Designing an antibody against a DUF3039 domain-containing protein

A tryptophan on a beta strand is the most distinctive residue of this site on a DUF3039 domain-containing protein from Amycolatopsis. The site also takes in neighbouring strands, several charged loop residues and the target's N-terminal segment. The binder is an antibody Fv.

Target sequence: MVVLASTYDPPEWRTADGELHLVVERQIWGDEIAVRTVEPCDRMIRVSGADMRRPDAPPCHFCARAAREHYPTVAIASSSGSDRG

Starting design: VH: DVQLQESGPSLVKPSQTLSLTCSVTGDSITSDYWSWIRKFPGNRLEYMGYVDTSGRPYYNPSLKSRISITRDTSKNQYYLDLNSVTTEDTATYYCANYTLSYWGQGTLVTVSA VL: DIVLTQSPATLSVTPGNSVSLSCRASQSVDEMLHWYQQKSHESPRLLIKFADELVSGIPSRFSGSGSGTDFTLSINSVETEDFGMYFCQQFYSRPPTFGGGTKLEIK

Co-folded model of the target and the binder:
């Protein structure tokens, strides 16, 4: 089984478990994908095929706050959602 | 095929630094995160930390800055340094990839006066 | 840290019988729970990922179930090669943690 991990720097927005999350890493576990979110949430979330087709899912509250506080250029430049404000 | 092999001393005196090397073959160490895990007598496993694809470490808070994980990409190796060891650090030490799907064979390190 | 509690600590079984091993988490870990086997003098081997997904190359007599806090590894018709230690491991959040293990031994 090939397993790969890669870092996003700066963090990137990705849909996982039905919400947009600001992610710092992506893992590939054969045919499956998981992502790890920024602090303070700092959790692993598995990404479904439905998630991959939903780039405009509603943002996770914790990730939206983290973007405003610690990653302002990413929150503005890379987000397709505008309701974080 | 990814293979990992630990090397280093098998005996370390208390208060010294435990230093181990993991040699990785079959993949570049810049392509994944790389971990250290240890198994104590009595079969308790502890995740110690990792180095990411950019060379930045994560450390288990339980090790309270005693730990350092670094790498040398030209040698395709990464390293564990554990400072100020006591007999309670006696364990089998493993290197592994981040998701713990490839493991080295393990090396027993005994901390004894 | 998320504490994983495995039970029983030791399980004695006659080959051919089936067994179930329990892992309970101190808080929800979703499906981010993985199972490892470690035989004497060997490195751990990943058996089950994401609670219920059998890793390629692992015999189909192994299966996993559960989500949240309660997880089970099942071995249908235990073979002599299956004796050893079994660990659950969460990677829901850092640091990853392991259960205390279940020793599977011959009855």
């Amino acid at each position: 089984m090939v397993v790969l991990a890669s870092t996003y720097d700066p963090p990137e927005w990705r849909t996982a478990d039905g919400e947009l999350h600001l992610v710092v890493e992506r893992q590939i576990w054969g045919d499956e994908i998981a992502v790890r979110t920024v602090e303070p949430c700092d959790r692993m979330i598995r990404v479904s095929g439905a998630d991959m087709r939903r780039p405009d899912a509603p943002p996770c509250h914790f990730c939206a706050r983290a973007a405003r506080e610690h990653y302002p250029t990413v929150a503005i430049a890379s987000s397709s959602g505008s309701d974080r404000g | 095929d990814v293979q990992l092999q630990e090397s280093g001393p098998s005996l370390v005196k208390p208060s010294q630094t435990l230093s181990l090397t993991c040699s990785v073959t079959g993949d570049s160490i810049t392509s994944d995160y790389w971990s250290w895990i240890r198994k104590f007598p009595g079969n308790r496993l502890e995740y110690m930390g990792y180095v990411d694809t950019s060379g930045r470490p994560y450390y288990n808070p339980s090790l309270k800055s005693r730990i350092s994980i670094t790498r040398d990409t030209s040698k395709n190796q990464y390293y564990l340094d554990l400072n100020s060891v006591t007999t309670e650090d006696t364990a089998t030490y493993y290197c592994a990839n981040y998701t713990l799907s490839y493991w080295g064979q393990g090396t027993l390190v005994t901390v004894s006066a | 840290d998320i504490v994983l509690t495995q039970s029983p600590a030791t399980l004695s079984v006659t080959p051919g019988n089936s067994v179930s091993l329990s892992c309970r988490a101190s808080q929800s870990v979703d499906e981010m729970l993985h199972w490892y086997q470690q035989k004497s003098h060997e490195s751990p081997r990943l058996l089950i990922k994401f609670a219920d997904e059998l890793v390629s190359g692992i015999p189909s007599r192994f299966s996993g179930s559960g989500s949240g806090t309660d997880f089970t590894l099942s071995i249908n018709s235990v073979e002599t090669e299956d004796f050893g230690m079994y660990f659950c491991q969460q990677f829901y959040s850092r640091p990853p943690t392991f259960g205390g293990g279940t020793k599977l031994e011959i009855k």

All structures and outcomes here are computed rather than measured, so the effects on binding may be mistaken. Numbering runs sequentially along each chain, without an antibody scheme. Binder residues are marked VH or VL, and unmarked residues belong to the target. Each variant is compared with the working design, the best one so far.

1. VH Y50V, in CDR-H2, is predicted to bind far worse. The original tyrosine hydrogen-bonds to the target's Arg36, whereas valine is much shorter and has no polar group. The variant cannot be placed reliably on the target, so loss of that bond and of the ring's bulk is only an inferred cause.

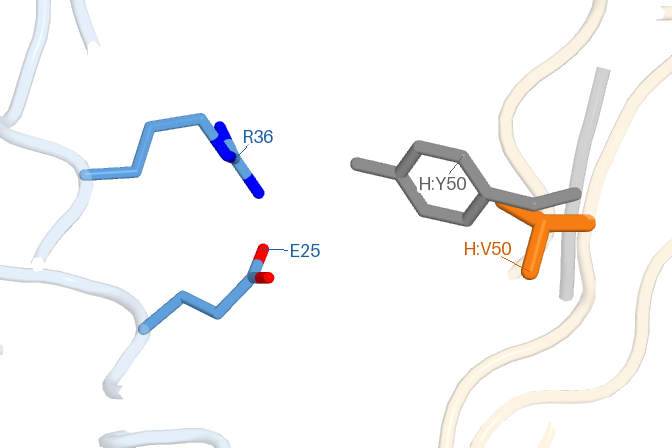
VH Y50V is shown with the old side chain in gray, the new one in orange, and target Glu25 and Arg36 in blue. In every panel, a dashed line is a polar contact in that particular model; the discussion ignores those that don't recur across predictions.

2. With VL F91M, in CDR-L3, the modelled interface deteriorates. The phenylalanine only grazes Met44, yet replacing it leaves no dependable binding arrangement. So faint a contact does not explain the result, although the flat ring may help to shape the binder's own surface.

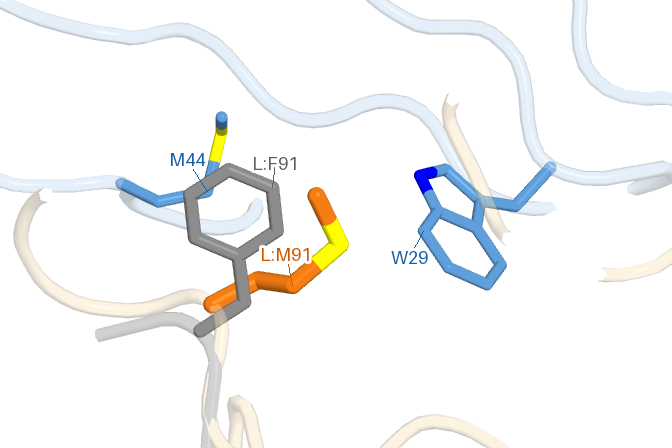
VL F91M appears with target Trp29 and Met44.

3. VL M32Q, in CDR-L1, underperforms badly in silico. The binder's methionine lies against Met44, Ile45 and Arg46, while the glutamine variant has no trustworthy placement. Glutamine is similar in length but ends in a polar amide, which is probably costly to remove from water at this largely nonpolar contact.

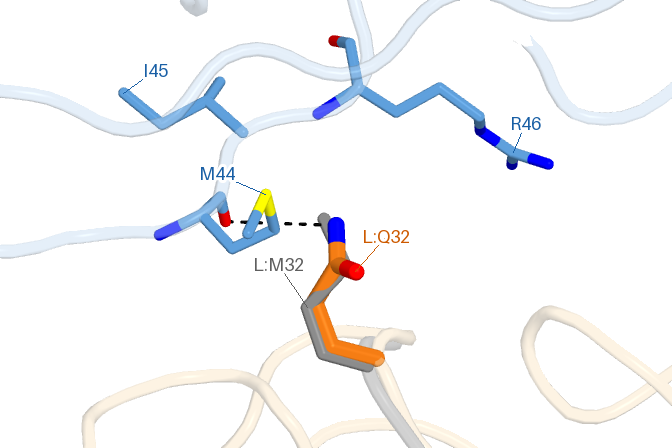
VL M32Q is drawn with target Met44, Ile45 and Arg46.

4. VL R94Y, in CDR-L3, makes the antibody much less likely to bind, by the model. The arginine forms salt bridges with Glu39 and Asp42 and rests against Arg36 despite their shared charge. With tyrosine, the geometry of the complex is uncertain. A neutral ring presumably cannot replace the attraction to the acidic pair.

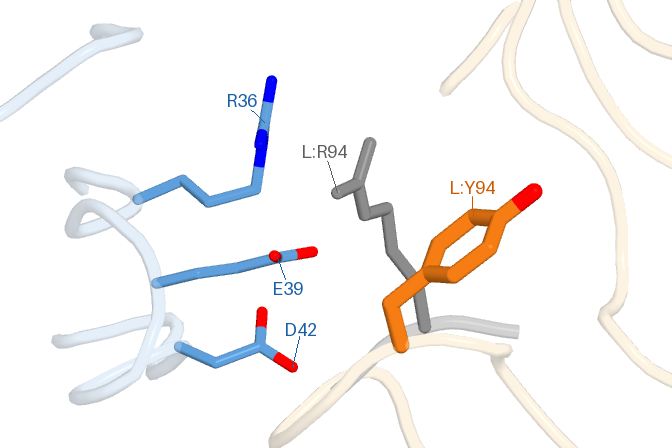
VL R94Y is shown with target Arg36, Glu39 and Asp42.

5. The modelled interface deteriorates sharply with VL F50P, in CDR-L2. Phenylalanine sits against Trp29, Glu32 and Arg46, offering a broad face to an indole ring and to the stems of charged side chains. No reliable complex emerges with proline, which probably removes that surface and may also distort the loop.

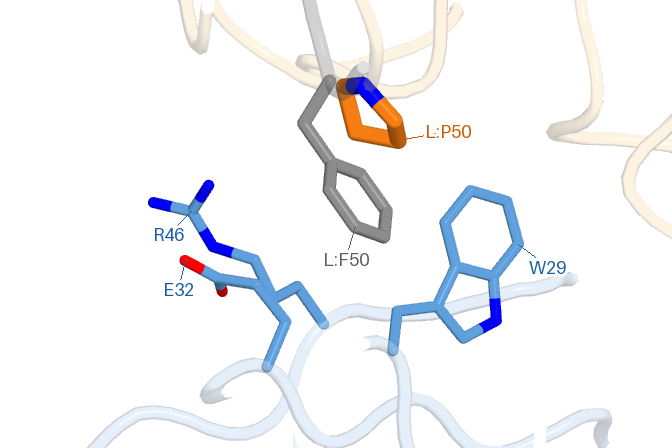
VL F50P appears with target Trp29, Glu32 and Arg46.

6. VL M32I is predicted to bind better. Where methionine reaches Met44, Ile45 and Arg46, isoleucine keeps only the Met44 contact. Elsewhere, the framework residue VL Lys49 gains a hydrogen bond to the Trp29 backbone and a salt bridge with Asp31, and VL Phe50 meets Ala34. Set beside the glutamine result, this suggests that a compact nonpolar side chain suits the position and lets its neighbours settle. The edit joins the working design.

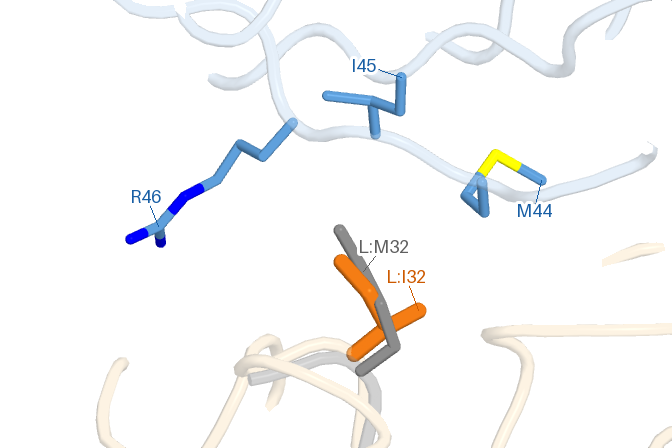
VL M32I is drawn with target Met44, Ile45 and Arg46.

7. VL F91L underperforms the new working design in silico. Phenylalanine brushes Gln27 and Met44, whereas leucine leans on Trp29, and VH Tyr102 loses its hydrogen bond to the Met1 backbone. Since methionine also fares worse here, hydrophobicity alone seems insufficient. The phenylalanine stays.

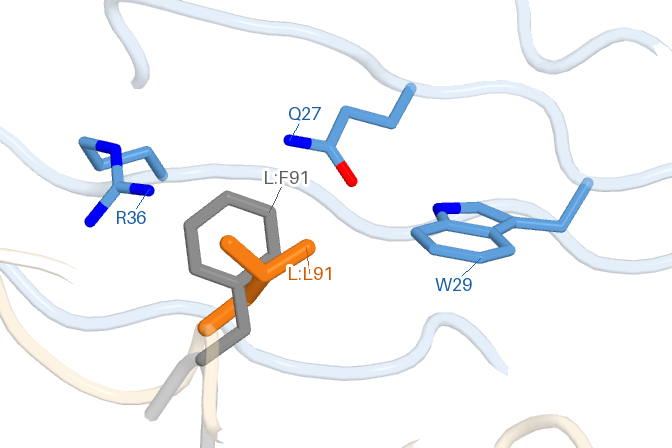
VL F91L is shown with target Gln27, Trp29 and Arg36.

8. VL S93V, in CDR-L3, leaves predicted binding about the same. Serine has marginal contact with Asp42, and valine adds only glancing contact with Arg36 and Arg43. The salt bridge from VL Asp30 to Arg43 disappears without an evident net cost. The edit is not kept.

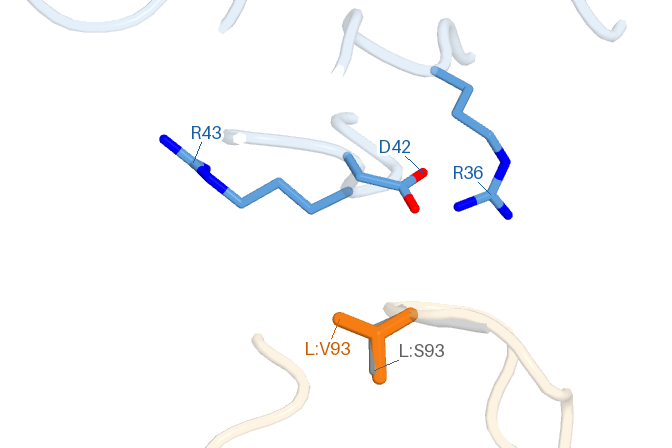
VL S93V appears with target Arg36, Asp42 and Arg43.

9. VL S93G performs on a par with the working design in silico. Glycine, like serine, just skims Asp42. VL Phe91 closes on Met44, but VL Asp30 approaches the like-charged Asp17, and the contacts that VL Lys49 and VL Phe50 gain in variant 6 vanish. The serine side chain appears to contribute little, though it is retained.

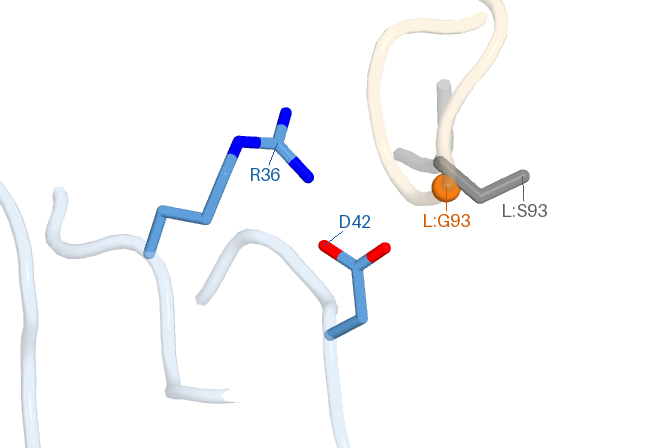
VL S93G is drawn with target Arg36 and Asp42.

10. With VH Y33F, in CDR-H1, the modelled interface improves. Tyrosine lies against Ala5, Ser6 and Glu25 and hydrogen-bonds to Thr7. Phenylalanine gives up the bond but fits against all of these residues, Thr7 included. The ring seems to be the useful part, and the hydroxyl may not repay the cost of shedding its water. This edit is carried forward.

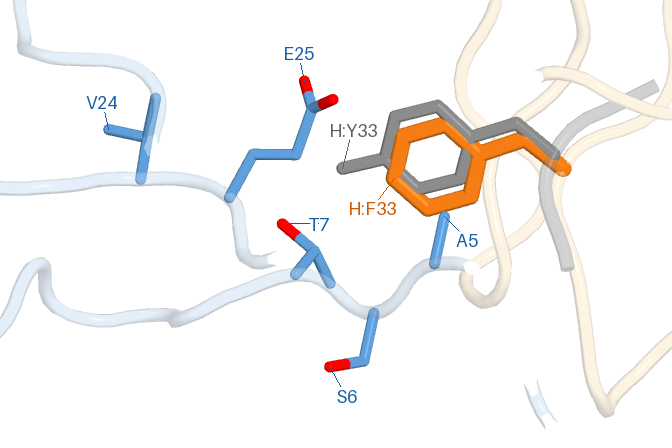
VH Y33F is shown with target Ala5, Ser6, Thr7, Val24 and Glu25.

11. VH D32N, in CDR-H1, is about as likely to bind as the working design, by the model. The aspartate at this stage only brushes Leu4 and Ala5. Asparagine settles against Leu4 and hydrogen-bonds to the Ala5 backbone, but the closer contact brings no clear benefit, and aspartate remains.

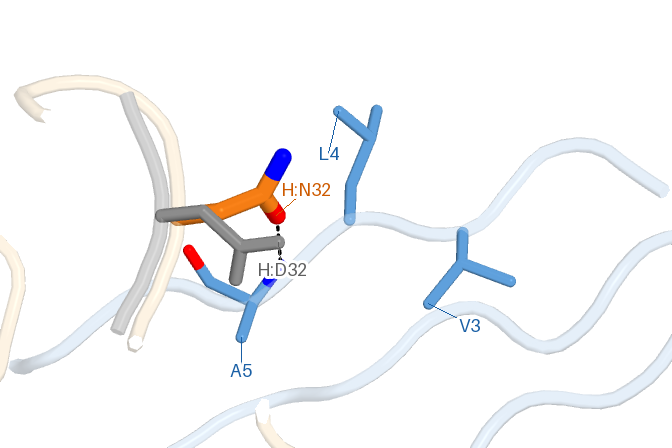
VH D32N appears with target Val3, Leu4 and Ala5.

12. VH Y98F, in CDR-H3, is predicted to bind worse. Both rings rest on Glu25 and Gln27, but only tyrosine hydrogen-bonds to Glu25, so it is kept. Compare variant 10, where the same chemical change helps. A hydroxyl's value depends on its surroundings, and here a charged carboxylate probably makes it worthwhile.

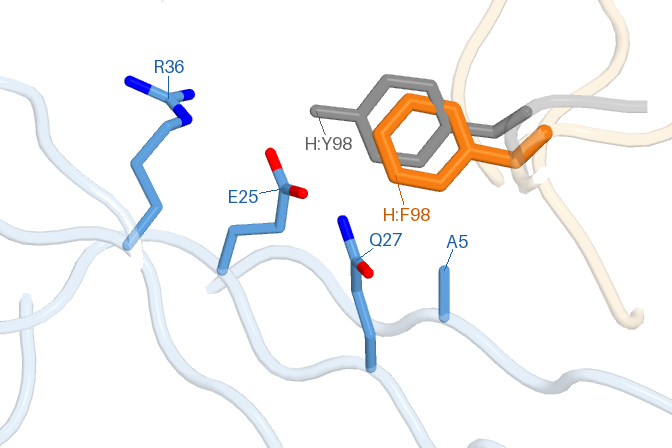
VH Y98F is drawn with target Ala5, Glu25, Gln27 and Arg36.

13. VL R94H underperforms in silico. Histidine preserves the contact with Arg36 and hydrogen-bonds to Asp42 through both backbone and side chain. However, the salt bridges to Glu39 and Asp42 are gone, as is the one from VL Lys49 to Asp31. Histidine is mostly neutral, so this result and the tyrosine variant both point to a need for positive charge.

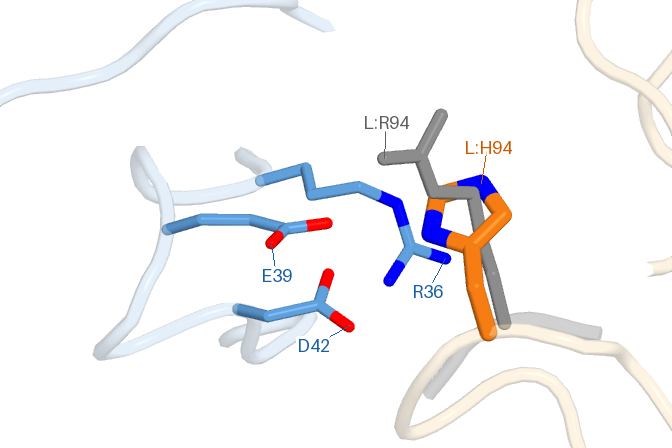
VL R94H is shown with target Arg36, Glu39 and Asp42.

14. With VL F50D, the antibody is far less likely to bind, by the model. The ring that covers Trp29, Glu32 and Arg46 is removed, and no credible arrangement is found. Aspartate could in principle pair with Arg46, but it might also repel Glu32. It shares with proline the loss of a broad aromatic face, the simplest explanation for both results.

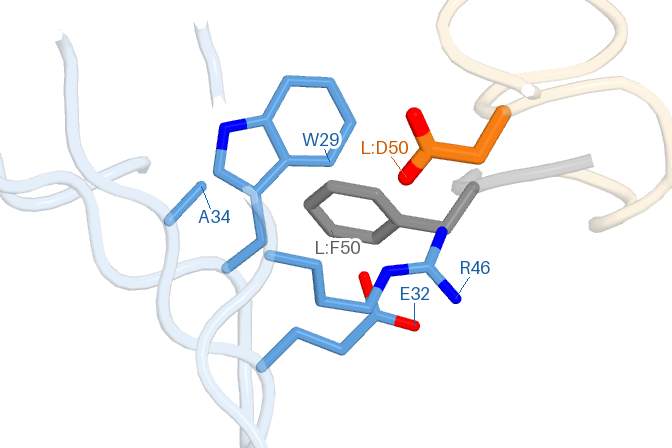
VL F50D appears with target Trp29, Glu32, Ala34 and Arg46.

15. VH T53D, in CDR-H2, outperforms the working design in silico. Threonine scarcely reaches Ala5 and Thr7, while aspartate fits against Ser6 and hydrogen-bonds to both the backbone and side chain of Thr7. VH Asp52 now contacts Thr7 too, and VH Arg56 hydrogen-bonds to it. The carboxylate, a good acceptor, plausibly organizes a polar network along this strand. The working design takes on the edit.

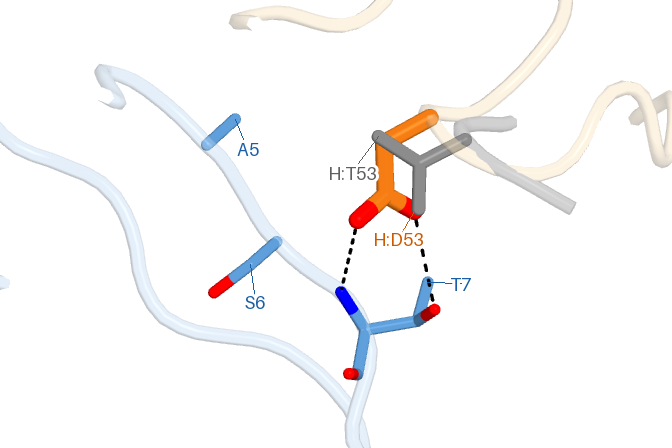
VH T53D is drawn with target Ala5, Ser6 and Thr7.

16. Predicted binding holds steady with VL S93R. In place of serine's faint contact with Asp42, arginine hydrogen-bonds to the Cys41 backbone and lies along Arg43, while the VL Tyr92 backbone gains a bond to Arg36. The cost of ordering a long, charged side chain may offset these gains. As with valine and glycine, the edit is left out.

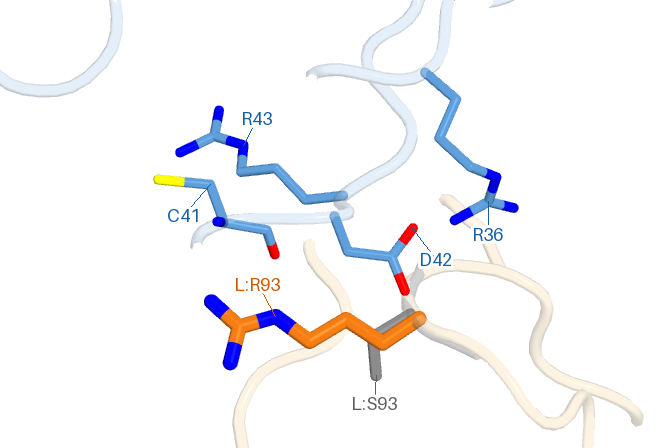
VL S93R is shown with target Arg36, Cys41, Asp42 and Arg43.

17. VH T99L, in CDR-H3, makes little difference in silico. Leucine keeps threonine's contact with Trp29 and extends to Val3 and Gln27. VH Asp32 bonds to the Ala5 backbone, VH Tyr98 meets Ala5, and VH Ser101 meets Val3. In exchange, VH Ser31 loses its backbone bonds with Leu4 and Ala5, and VH Asp52 loses its packing with Thr7. The changes apparently cancel, and threonine stays.

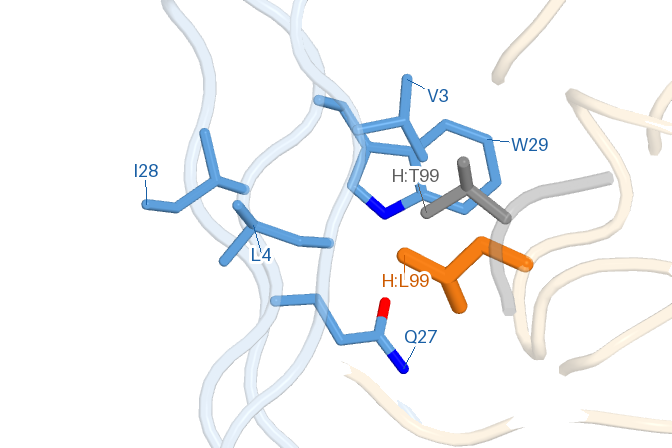
VH T99L appears with target Val3, Leu4, Gln27, Ile28 and Trp29.

18. VL F91R is predicted to bind about as well as the working design. Phenylalanine now rests on Met44, and arginine reaches both Met44 and Trp29. VH Asp52 trades packing for a hydrogen bond to Thr7, VH Arg56 loses its bond there, and VH Tyr98 loses packing against Glu25. Arginine's flat guanidinium may imitate a ring better than methionine or leucine can, although those edits are made in different working designs. The edit is not adopted.

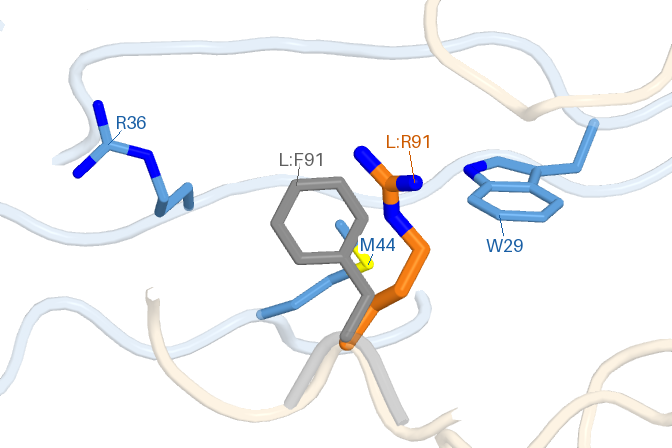
VL F91R is drawn with target Trp29, Arg36 and Met44.

The best design overall combines VH Y33F/T53D with VL M32I. It is predicted to bind far better than the starting design, and its interface is modelled with confidence.

Final design: VH: DVQLQESGPSLVKPSQTLSLTCSVTGDSITSDFWSWIRKFPGNRLEYMGYVDDSGRPYYNPSLKSRISITRDTSKNQYYLDLNSVTTEDTATYYCANYTLSYWGQGTLVTVSA VL: DIVLTQSPATLSVTPGNSVSLSCRASQSVDEILHWYQQKSHESPRLLIKFADELVSGIPSRFSGSGSGTDFTLSINSVETEDFGMYFCQQFYSRPPTFGGGTKLEIK

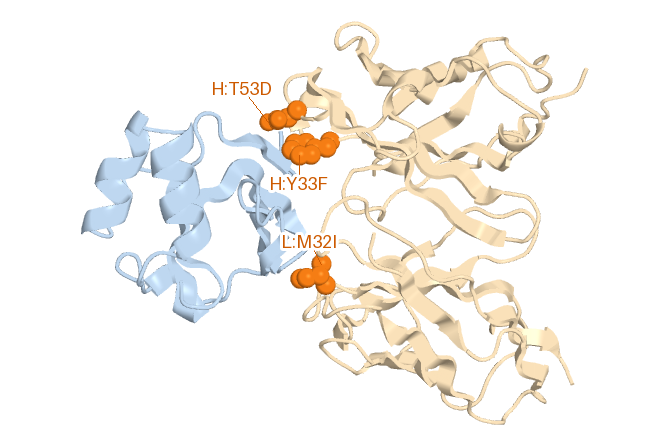
The whole final complex is shown with the target in pale blue, the binder in pale orange, and the side chains that differ from the start as orange spheres.

Around Trp29 and Met44, the predictions favor a broad aromatic ring at VL 50 and a compact nonpolar isoleucine at VL 32. Complementary charges flank this patch. VL Arg94 pairs with Glu39 and Asp42, and neither replacement matches it. The final model also pairs VL Asp30 with Arg43, VL Glu31 and VL Glu53 with Arg46, and VL Lys49 with Asp31, though no variant edits these positions.

On the VH side, the predictions favor phenylalanine at VH 33 against the strand from Ala5 to Thr7, aspartate at VH 53 to bond with Thr7, and tyrosine at VH 98 to bond with Glu25. Tyrosine is also much preferred to valine at VH 50, although its initial bond to Arg36 is absent from the final model.

The changes to avoid, by the model, are proline or aspartate at VL 50, a polar amide at VL 32, loss of the charge at VL 94, loss of the hydroxyl at VH 98, and methionine or leucine at VL 91. VL 93, VH 32 and VH 99 tolerate the edits tried, but extra contacts there bring no predicted gain.